User: The target is a bacterial polymerase beta nucleotidyltransferase domain-containing protein, or possibly one domain of it: MCGKSSTLQRRKILGLTKTMLKYNKQKLNQIFKKHDVVFAYLFGSQVSGKTNSESDVDIAVYLDENCADFFKTRLTLIEKLQALFRKDVEVIILNEQKSIFFKFVIIKEGQVLFEQNHSKRVGFELETMRDYYDYQPFLRAYNYAYLERGLSKI

The starting design is a 65-residue minibinder: MREKLERFLREYDISLEDMKEYLINEFDASEMFNEFKEALRKGNKEYLEYFAKEVKMDKRIRESQ

In silico complex, binder last:
Amino acid sequence: MCGKSSTLQRRKILGLTKTMLKYNKQKLNQIFKKHDVVFAYLFGSQVSGKTNSESDVDIAVYLDENCADFFKTRLTLIEKLQALFRKDVEVIILNEQKSIFFKFVIIKEGQVLFEQNHSKRVGFELETMRDYYDYQPFLRAYNYAYLERGLSKI
Amino acid sequence: MREKLERFLREYDISLEDMKEYLINEFDASEMFNEFKEALRKGNKEYLEYFAKEVKMDKRIRESQ
């Protein structure tokens, strides 16, 4: 039922639409290609419209599997992207992310920022969605408890 | 707040159970519920109308399955 357009529509109505992030797209693409990025998402505060988090720009990247050093590449991307955006940037490496929920939030609410291999990105999203929906009965249980507690307090 | 919730449900002809069913399947249910509570508190009619429409659409989809 709920998708990216539904979330965006709610936030528009609430006046939570994000401020336009300004940057040189050609330079962004050069940075990602040079540093083994296969695809990337913008997420967090830049998508939600809030800009007062600890990092101003949150980016998730999927690196080529032949990348020699994910940790070093993450640090290099942070440095280069902070220079590009002139804002505090956090970079998450999707290849090593074990949280199905966190990955699902990124693909549902995130904005595709870069894509060098479409099949890899679609495959990642399909796998994440499949894993998330296998978890959904437990999600219903958690949400039900949360709503019951919230409703009992109003 | 309880009175505001009850007025909302009556005004839009929505059951509390239908509202809960709409929310419990969403991965961002807590955020959506908090947004709804704030809209009730502020009297944000545009958001409340949107939310009610979504609850009713979700119900129609579920009942058509």

What is the site like?

Reply: It is mostly helical. One face of the target offers Ile100, Phe101 and Phe102, beside a loop carrying Lys98 and Ser99. A stretch from Asp131 to Leu151 mixes polar residues, such as Gln136, Arg140 and Asn143, with tyrosines and leucines. Nothing is measured in a lab here: structures and outcomes alike are computed predictions.

Each round alters the binder and compares it with the parent sequence, the best so far. The starting design has no reliably predicted position on the target.

User: Might Phe27Asp be expected to bind the target more poorly?

Reply: No, predicted binding is similar. This trades an aromatic ring for a negative charge in a binder loop, but neither version docks convincingly, so there are no contacts to compare. The parent stays.

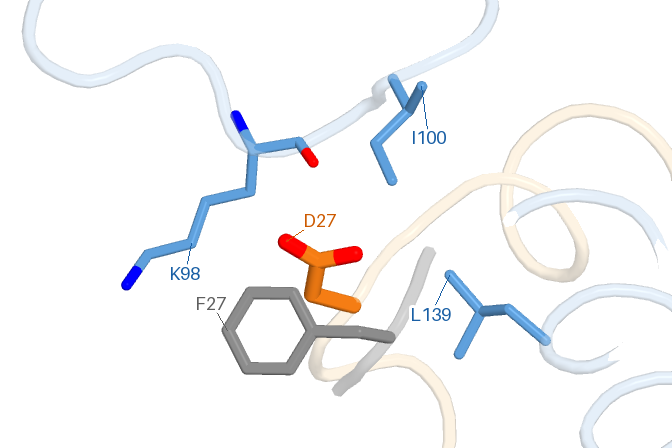
Phe27Asp near target Lys98, Ile100 and Leu139, with the old binder laid onto the new pose (old side chain gray, new one orange, target residues blue). Only one of the repeated predictions is pictured each time, with dashes for its possible hydrogen bonds; a bond that most other predictions lack is treated as absent in the text.

User: What happens to binding with Ile24Tyr?

Reply: It is predicted to improve, and this becomes the parent sequence. The binder now has a credible pose. Tyr24, in its second helix, rests against target Arg140, Asn143, Tyr144 and Leu147, and its backbone hydrogen-bonds to Asn143. The longer side chain may cover this patch better than branched isoleucine.

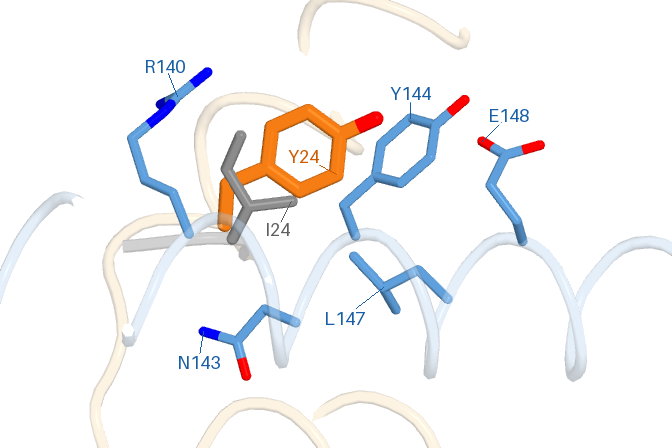
Ile24Tyr near target Arg140, Asn143, Tyr144 and Leu147, with the old binder laid onto the new pose.

User: After Glu21Lys, does the binder attach better?

Reply: No, it is predicted to attach less well, so the parent stays. Glu21, also in the second helix, forms a salt bridge with target Arg140. With lysine the pose becomes uncertain, plausibly because repulsion replaces attraction.

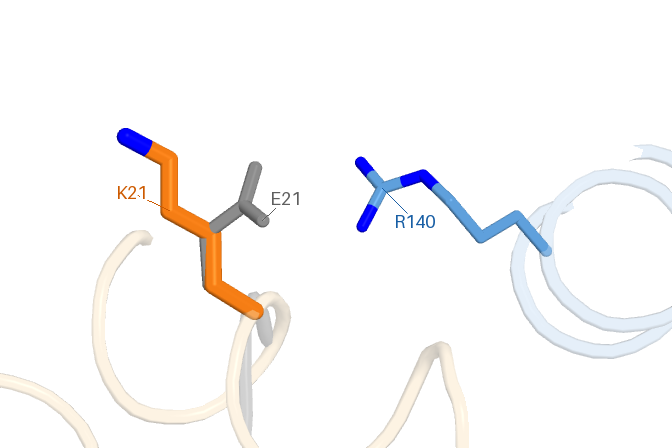
Glu21Lys near target Arg140, with the variant laid onto the parent's pose.

User: Is Phe27Tyr a tighter or a looser binder than the parent?

Reply: Neither; predicted affinity is about equal, and it is not kept. Both rings lie against target Ile100 and Leu139, and the added hydroxyl finds no partner in this model.

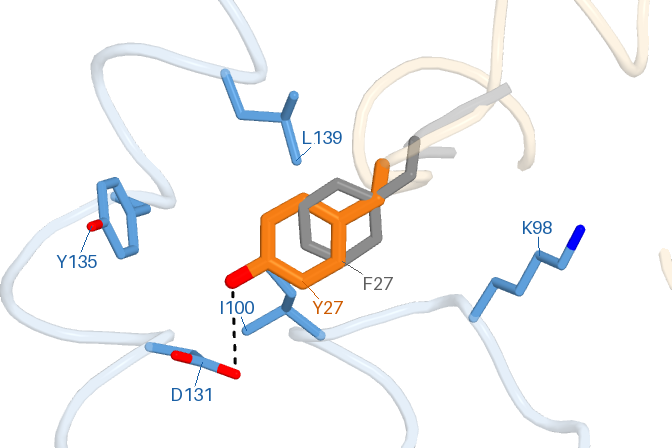
Phe27Tyr near target Lys98, Ile100, Asp131, Tyr135 and Leu139.

User: How does Arg2His+Glu21Ser affect recognition of the target?

Reply: Predicted recognition suffers, and the pair is dropped. In the parent, Arg2 in the first helix touches target Ile154, and Glu21 pairs with Arg140. The variant has no dependable pose. Losing the salt bridge would fit the lysine result, but either substitution could be responsible.

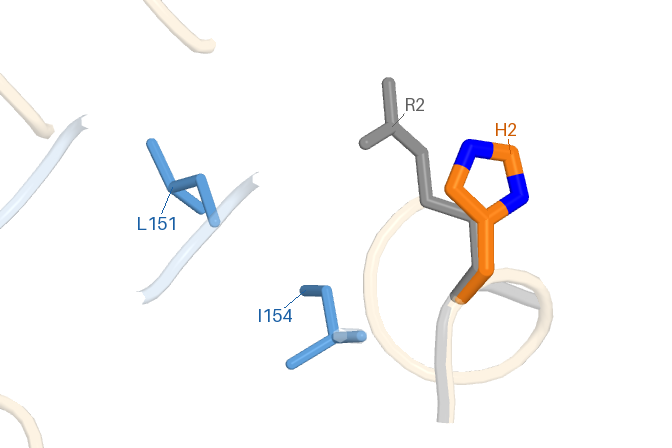
Arg2His near target Leu151 and Ile154, with the variant laid onto the parent's pose.

User: Does Leu5Trp+Ile61Leu tend to improve or spoil binding?

Reply: It is predicted to spoil it, so the parent stands. Leu5, in the first helix, only grazes target Leu151 and Ile154, while Ile61, in the fourth, meets target Phe43, Phe102 and Val105. The variant no longer docks reliably. Tryptophan's bulk or leucine's different branching might interfere, but the two cannot be separated.

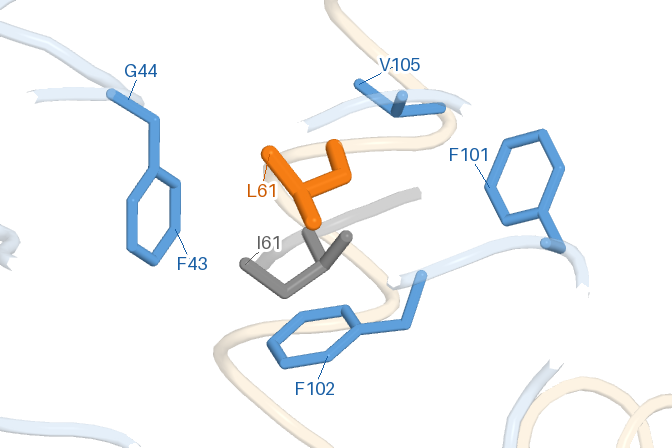
Ile61Leu near target Phe43, Phe101, Phe102 and Val105.

User: Might Glu21Asp+Phe33Trp be expected to bind more poorly?

Reply: Yes, poorer binding is expected, and both are discarded. The parent's Phe33, in the third helix, sits against target Leu147, Gly150 and Leu151, but the variant's placement is unclear. Tryptophan may be too large there, or the shorter aspartate may reach target Arg140 poorly.

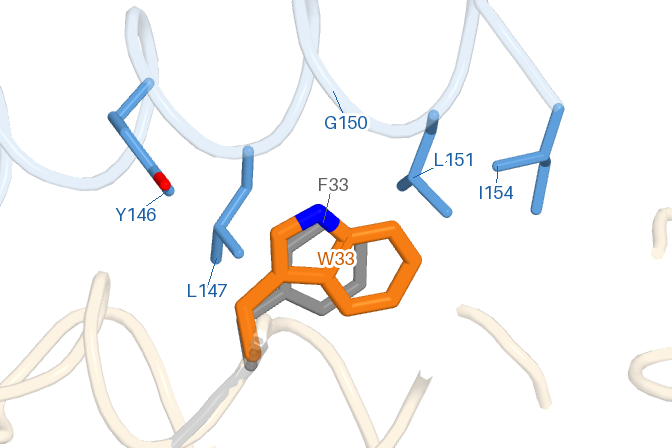
Phe33Trp near target Tyr146, Leu147, Gly150 and Leu151, with the variant laid onto the parent's pose.

User: What happens if we go with Ile61Ser?

Reply: Predicted binding is roughly unchanged, and the parent stays. Serine gives up isoleucine's hydrophobic contacts with target Phe43, Phe102 and Val105 and makes no lasting ones of its own. Those contacts seem to contribute little in this parent.

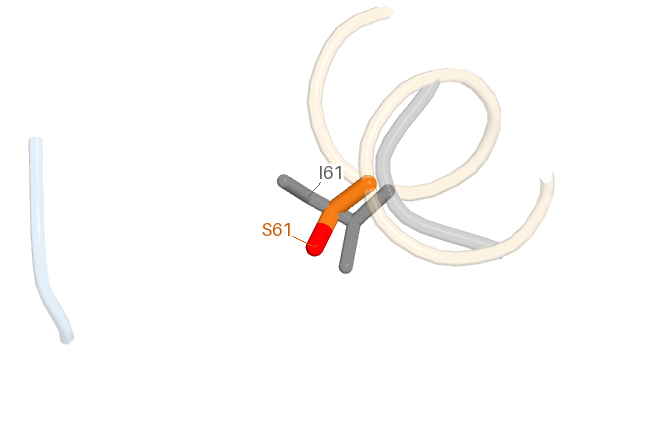
Ile61Ser, with the old binder laid onto the new pose and no target residue close enough to draw.

User: Does Glu26His make the binder attach better?

Reply: Yes, it attaches better in the prediction and becomes the parent. This loop position keeps its backbone hydrogen bond to target Asn143, and histidine adds contact with target Lys98 and Ser99. New backbone-to-backbone hydrogen bonds join binder Asn25 to target Ile100 and binder Phe27 to target Lys98, though Asn25 stops packing against target Gln136. The ring may help seat the binder's loop along the target's.

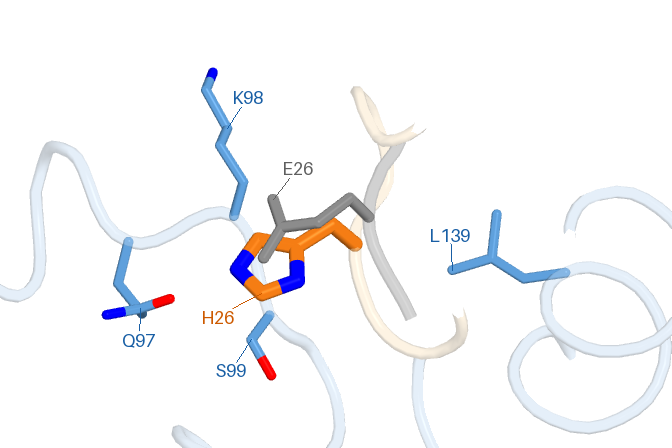
Glu26His near target Gln97, Lys98, Ser99 and Leu139.

User: Is Ser30Ala tighter or looser?

Reply: Neither, by prediction, so Ser30 stays. Both small side chains in the third helix touch target Tyr146, suggesting that the hydroxyl is dispensable.

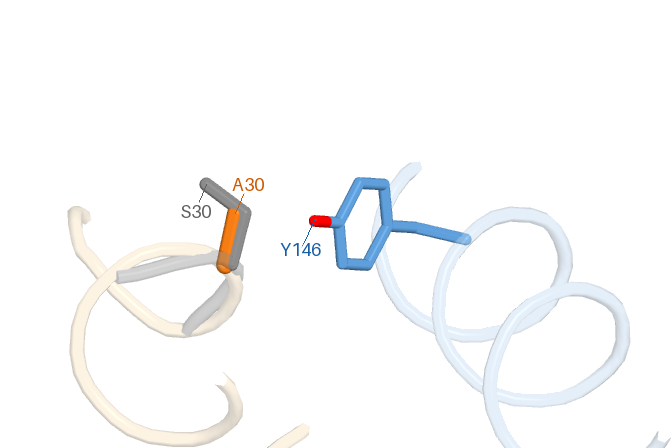
Ser30Ala beside target Tyr146.

User: What does Tyr24Met+Phe27Tyr do to recognition?

Reply: Predicted recognition improves, and both are carried forward. Met24 keeps tyrosine's contacts except the one with target Leu147. Tyr27 retains the backbone bond to target Lys98 and the contact with Ile100, leaves Leu139 for Lys98 and Tyr135, and hydrogen-bonds to Asp131. Binder Leu23 loses a backbone bond to target Asn143. The Asp131 bond is a plausible gain, but this round cannot apportion credit.

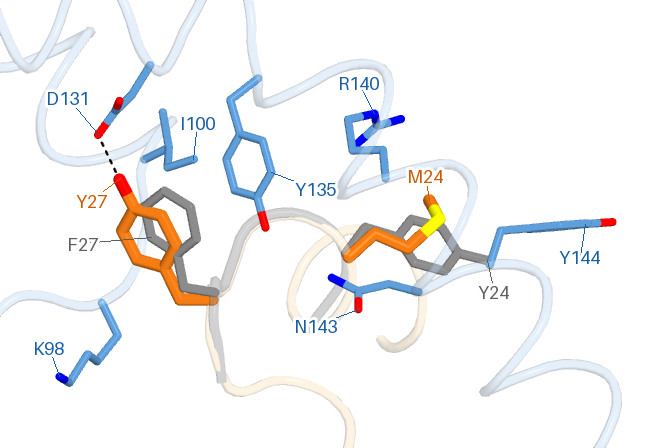
Tyr24Met+Phe27Tyr near target Lys98, Asp131, Tyr135, Arg140, Asn143 and Tyr144.

User: Does Met24Tyr improve or spoil binding?

Reply: It is predicted to do neither, so Met24 stays. Tyrosine regains target Leu147 to no clear benefit. This points to Tyr27 as the likelier source of the preceding gain. Phe27Tyr was neutral earlier, so it may need the loop arrangement that comes with His26.

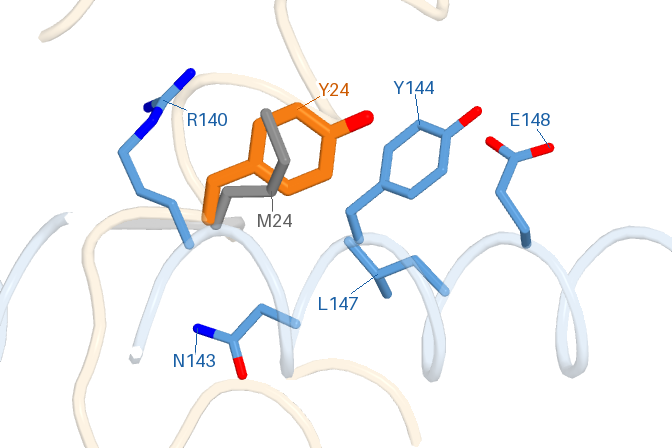
Met24Tyr near target Arg140, Asn143, Tyr144 and Leu147.

User: Might Glu21His+Asn25Leu be expected to bind more poorly?

Reply: Yes, far poorer binding is expected, and the parent stays. His21 makes a hydrogen bond to target Arg140 in place of the salt bridge. Asn25, at the end of the second helix, hydrogen-bonds to target Gln136 and Arg140. Leu25 merely leans on them and on Tyr132, and loses the Phe101 contact and the backbone bond to Ile100. Binder Tyr27 also loses its bonds to target Lys98 and Asp131. A few new packing contacts apparently cannot replace this polar network, though neither substitution can be blamed alone.

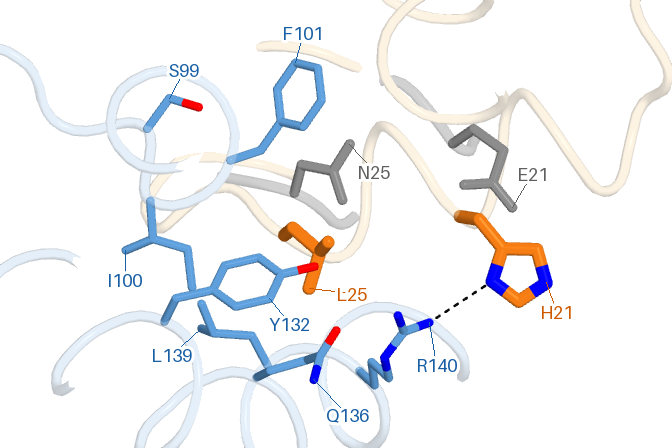
Glu21His+Asn25Leu near target Ile100, Phe101, Tyr132, Gln136 and Arg140.

User: What happens to binding with Arg62Glu?

Reply: Predicted binding gets much weaker, and Arg62 stays. In the fourth helix, arginine lies against target Phe101, whereas glutamate holds no steady contact. The binder shifts: its Asn25 loses target Ile100, Phe101 and Gln136, and its Tyr27 picks up target Thr7, Phe104 and Glu109. Arginine against the aromatic ring may help fix the orientation.

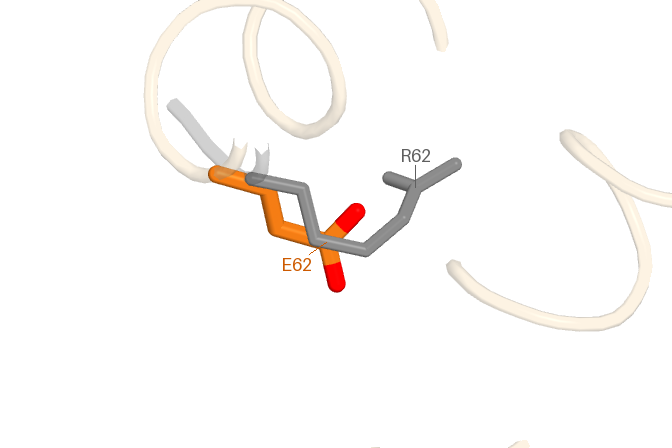
Arg62Glu, with the old binder laid onto the new pose and no target residue close enough to draw.

User: After Asn25Val, does the binder attach better?

Reply: No, it is modelled as attaching less well and is dropped. Valine keeps the backbone bond to target Ile100 and the Phe101 contact, but cannot hydrogen-bond to Gln136 or Arg140. That suggests the side-chain bonds matter.

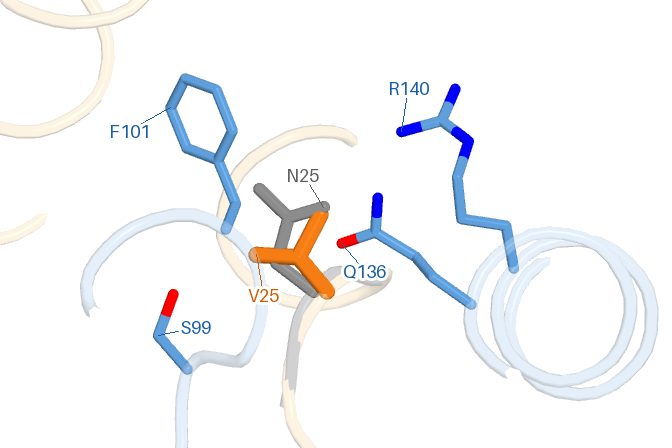
Asn25Val near target Ser99, Phe101, Gln136 and Arg140.

User: Is Asn25Arg tighter or looser?

Reply: Much looser, by prediction, so the parent stands. Arginine also keeps target Ile100 and Phe101 and loses both side-chain bonds, but it additionally puts a positive charge beside target Arg140. Binder Tyr27 leaves target Tyr135 and gains Lys103. Repulsion and bulk may explain why it fares worse than valine.

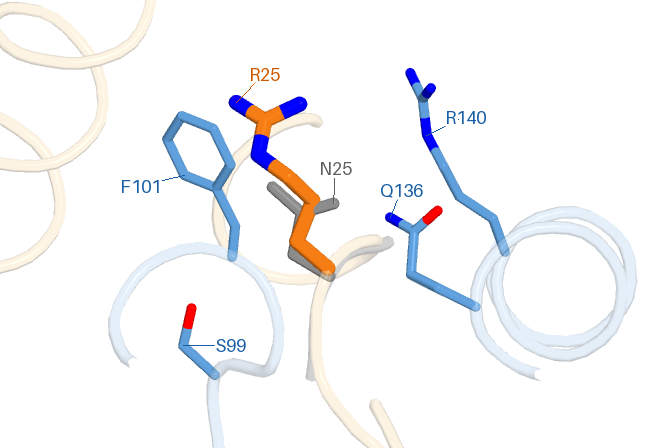
Asn25Arg near target Ser99, Phe101, Gln136 and Arg140.

User: How does Asn25Asp affect recognition?

Reply: Predicted recognition improves, and this becomes the parent. Aspartate is about asparagine's size and keeps the contacts with target Ile100, Phe101 and Gln136, while the hydrogen bond to Arg140 becomes a salt bridge. That attraction seems to outweigh binder Arg62 now lying close to Arg140's like charge.

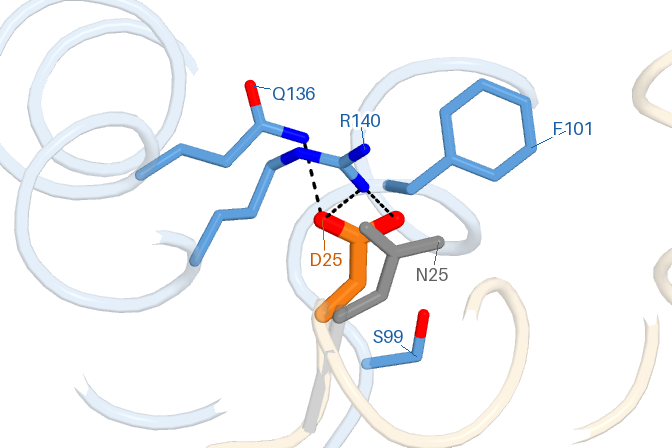
Asn25Asp near target Ser99, Phe101, Gln136 and Arg140.

User: On this parent, does Met24Tyr improve or spoil binding?

Reply: Neither is predicted, so Met24 remains. Tyrosine adds target Leu147 to the contacts they share, while binder Asp25 packs against target Gln136 and binder Arg60 touches target Asn52. These extras bring no clear advantage.

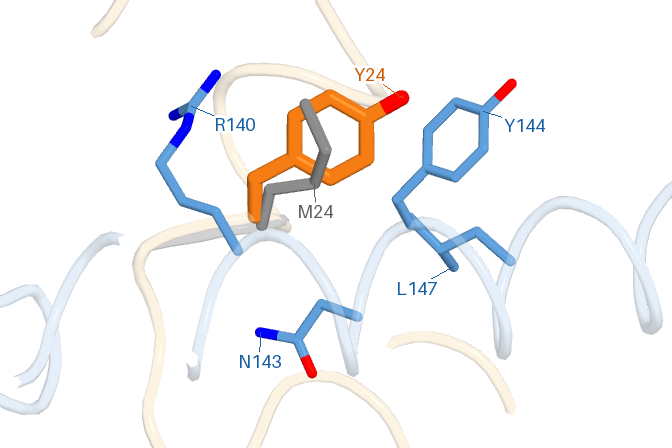
Met24Tyr near target Arg140, Asn143, Tyr144 and Leu147.

User: Which design is best overall?

Reply: The one carrying Ile24Met+Asn25Asp+Glu26His+Phe27Tyr. It has a confidently modelled interface and is predicted to bind far better than the start: MREKLERFLREYDISLEDMKEYLMDHYDASEMFNEFKEALRKGNKEYLEYFAKEVKMDKRIRESQ

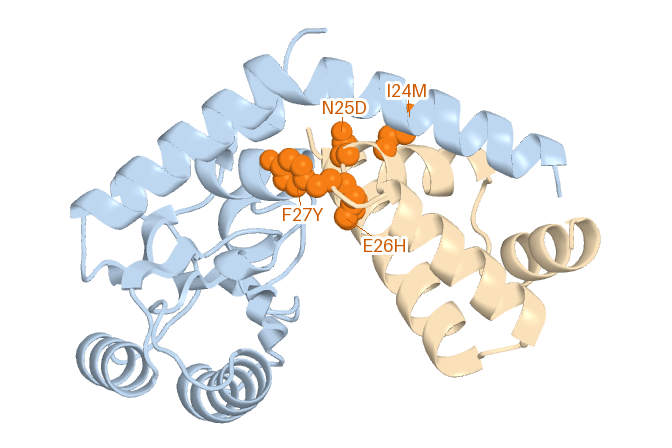
The whole final complex, with the target pale blue, the binder pale orange and side chains that differ from the start as orange spheres.

User: What does this target want from a binder?

Reply: The predictions favor acidic partners for target Arg140: glutamate at binder position 21 and aspartate at 25, which also bonds to target Gln136. At 24 they favor a long, largely nonpolar side chain, either methionine or tyrosine, against target Arg140, Asn143 and Tyr144. Binder His26 and Tyr27 suit the target's Lys98 loop, with backbone bonds from binder positions 25 and 27 to target Ile100 and Lys98, and the tyrosine reaching target Asp131. Binder Arg62 is worth keeping against target Phe101.

Binder Phe33 and the first helix cover the target's Leu147 to Ile154 stretch, but were only changed in paired substitutions, so their needs are less certain. Position 30 accepts alanine, and 61 tolerated serine in an early parent.

The predictions argue against positive charge at 21 or 25, a nonpolar side chain at 25, and glutamate at 62.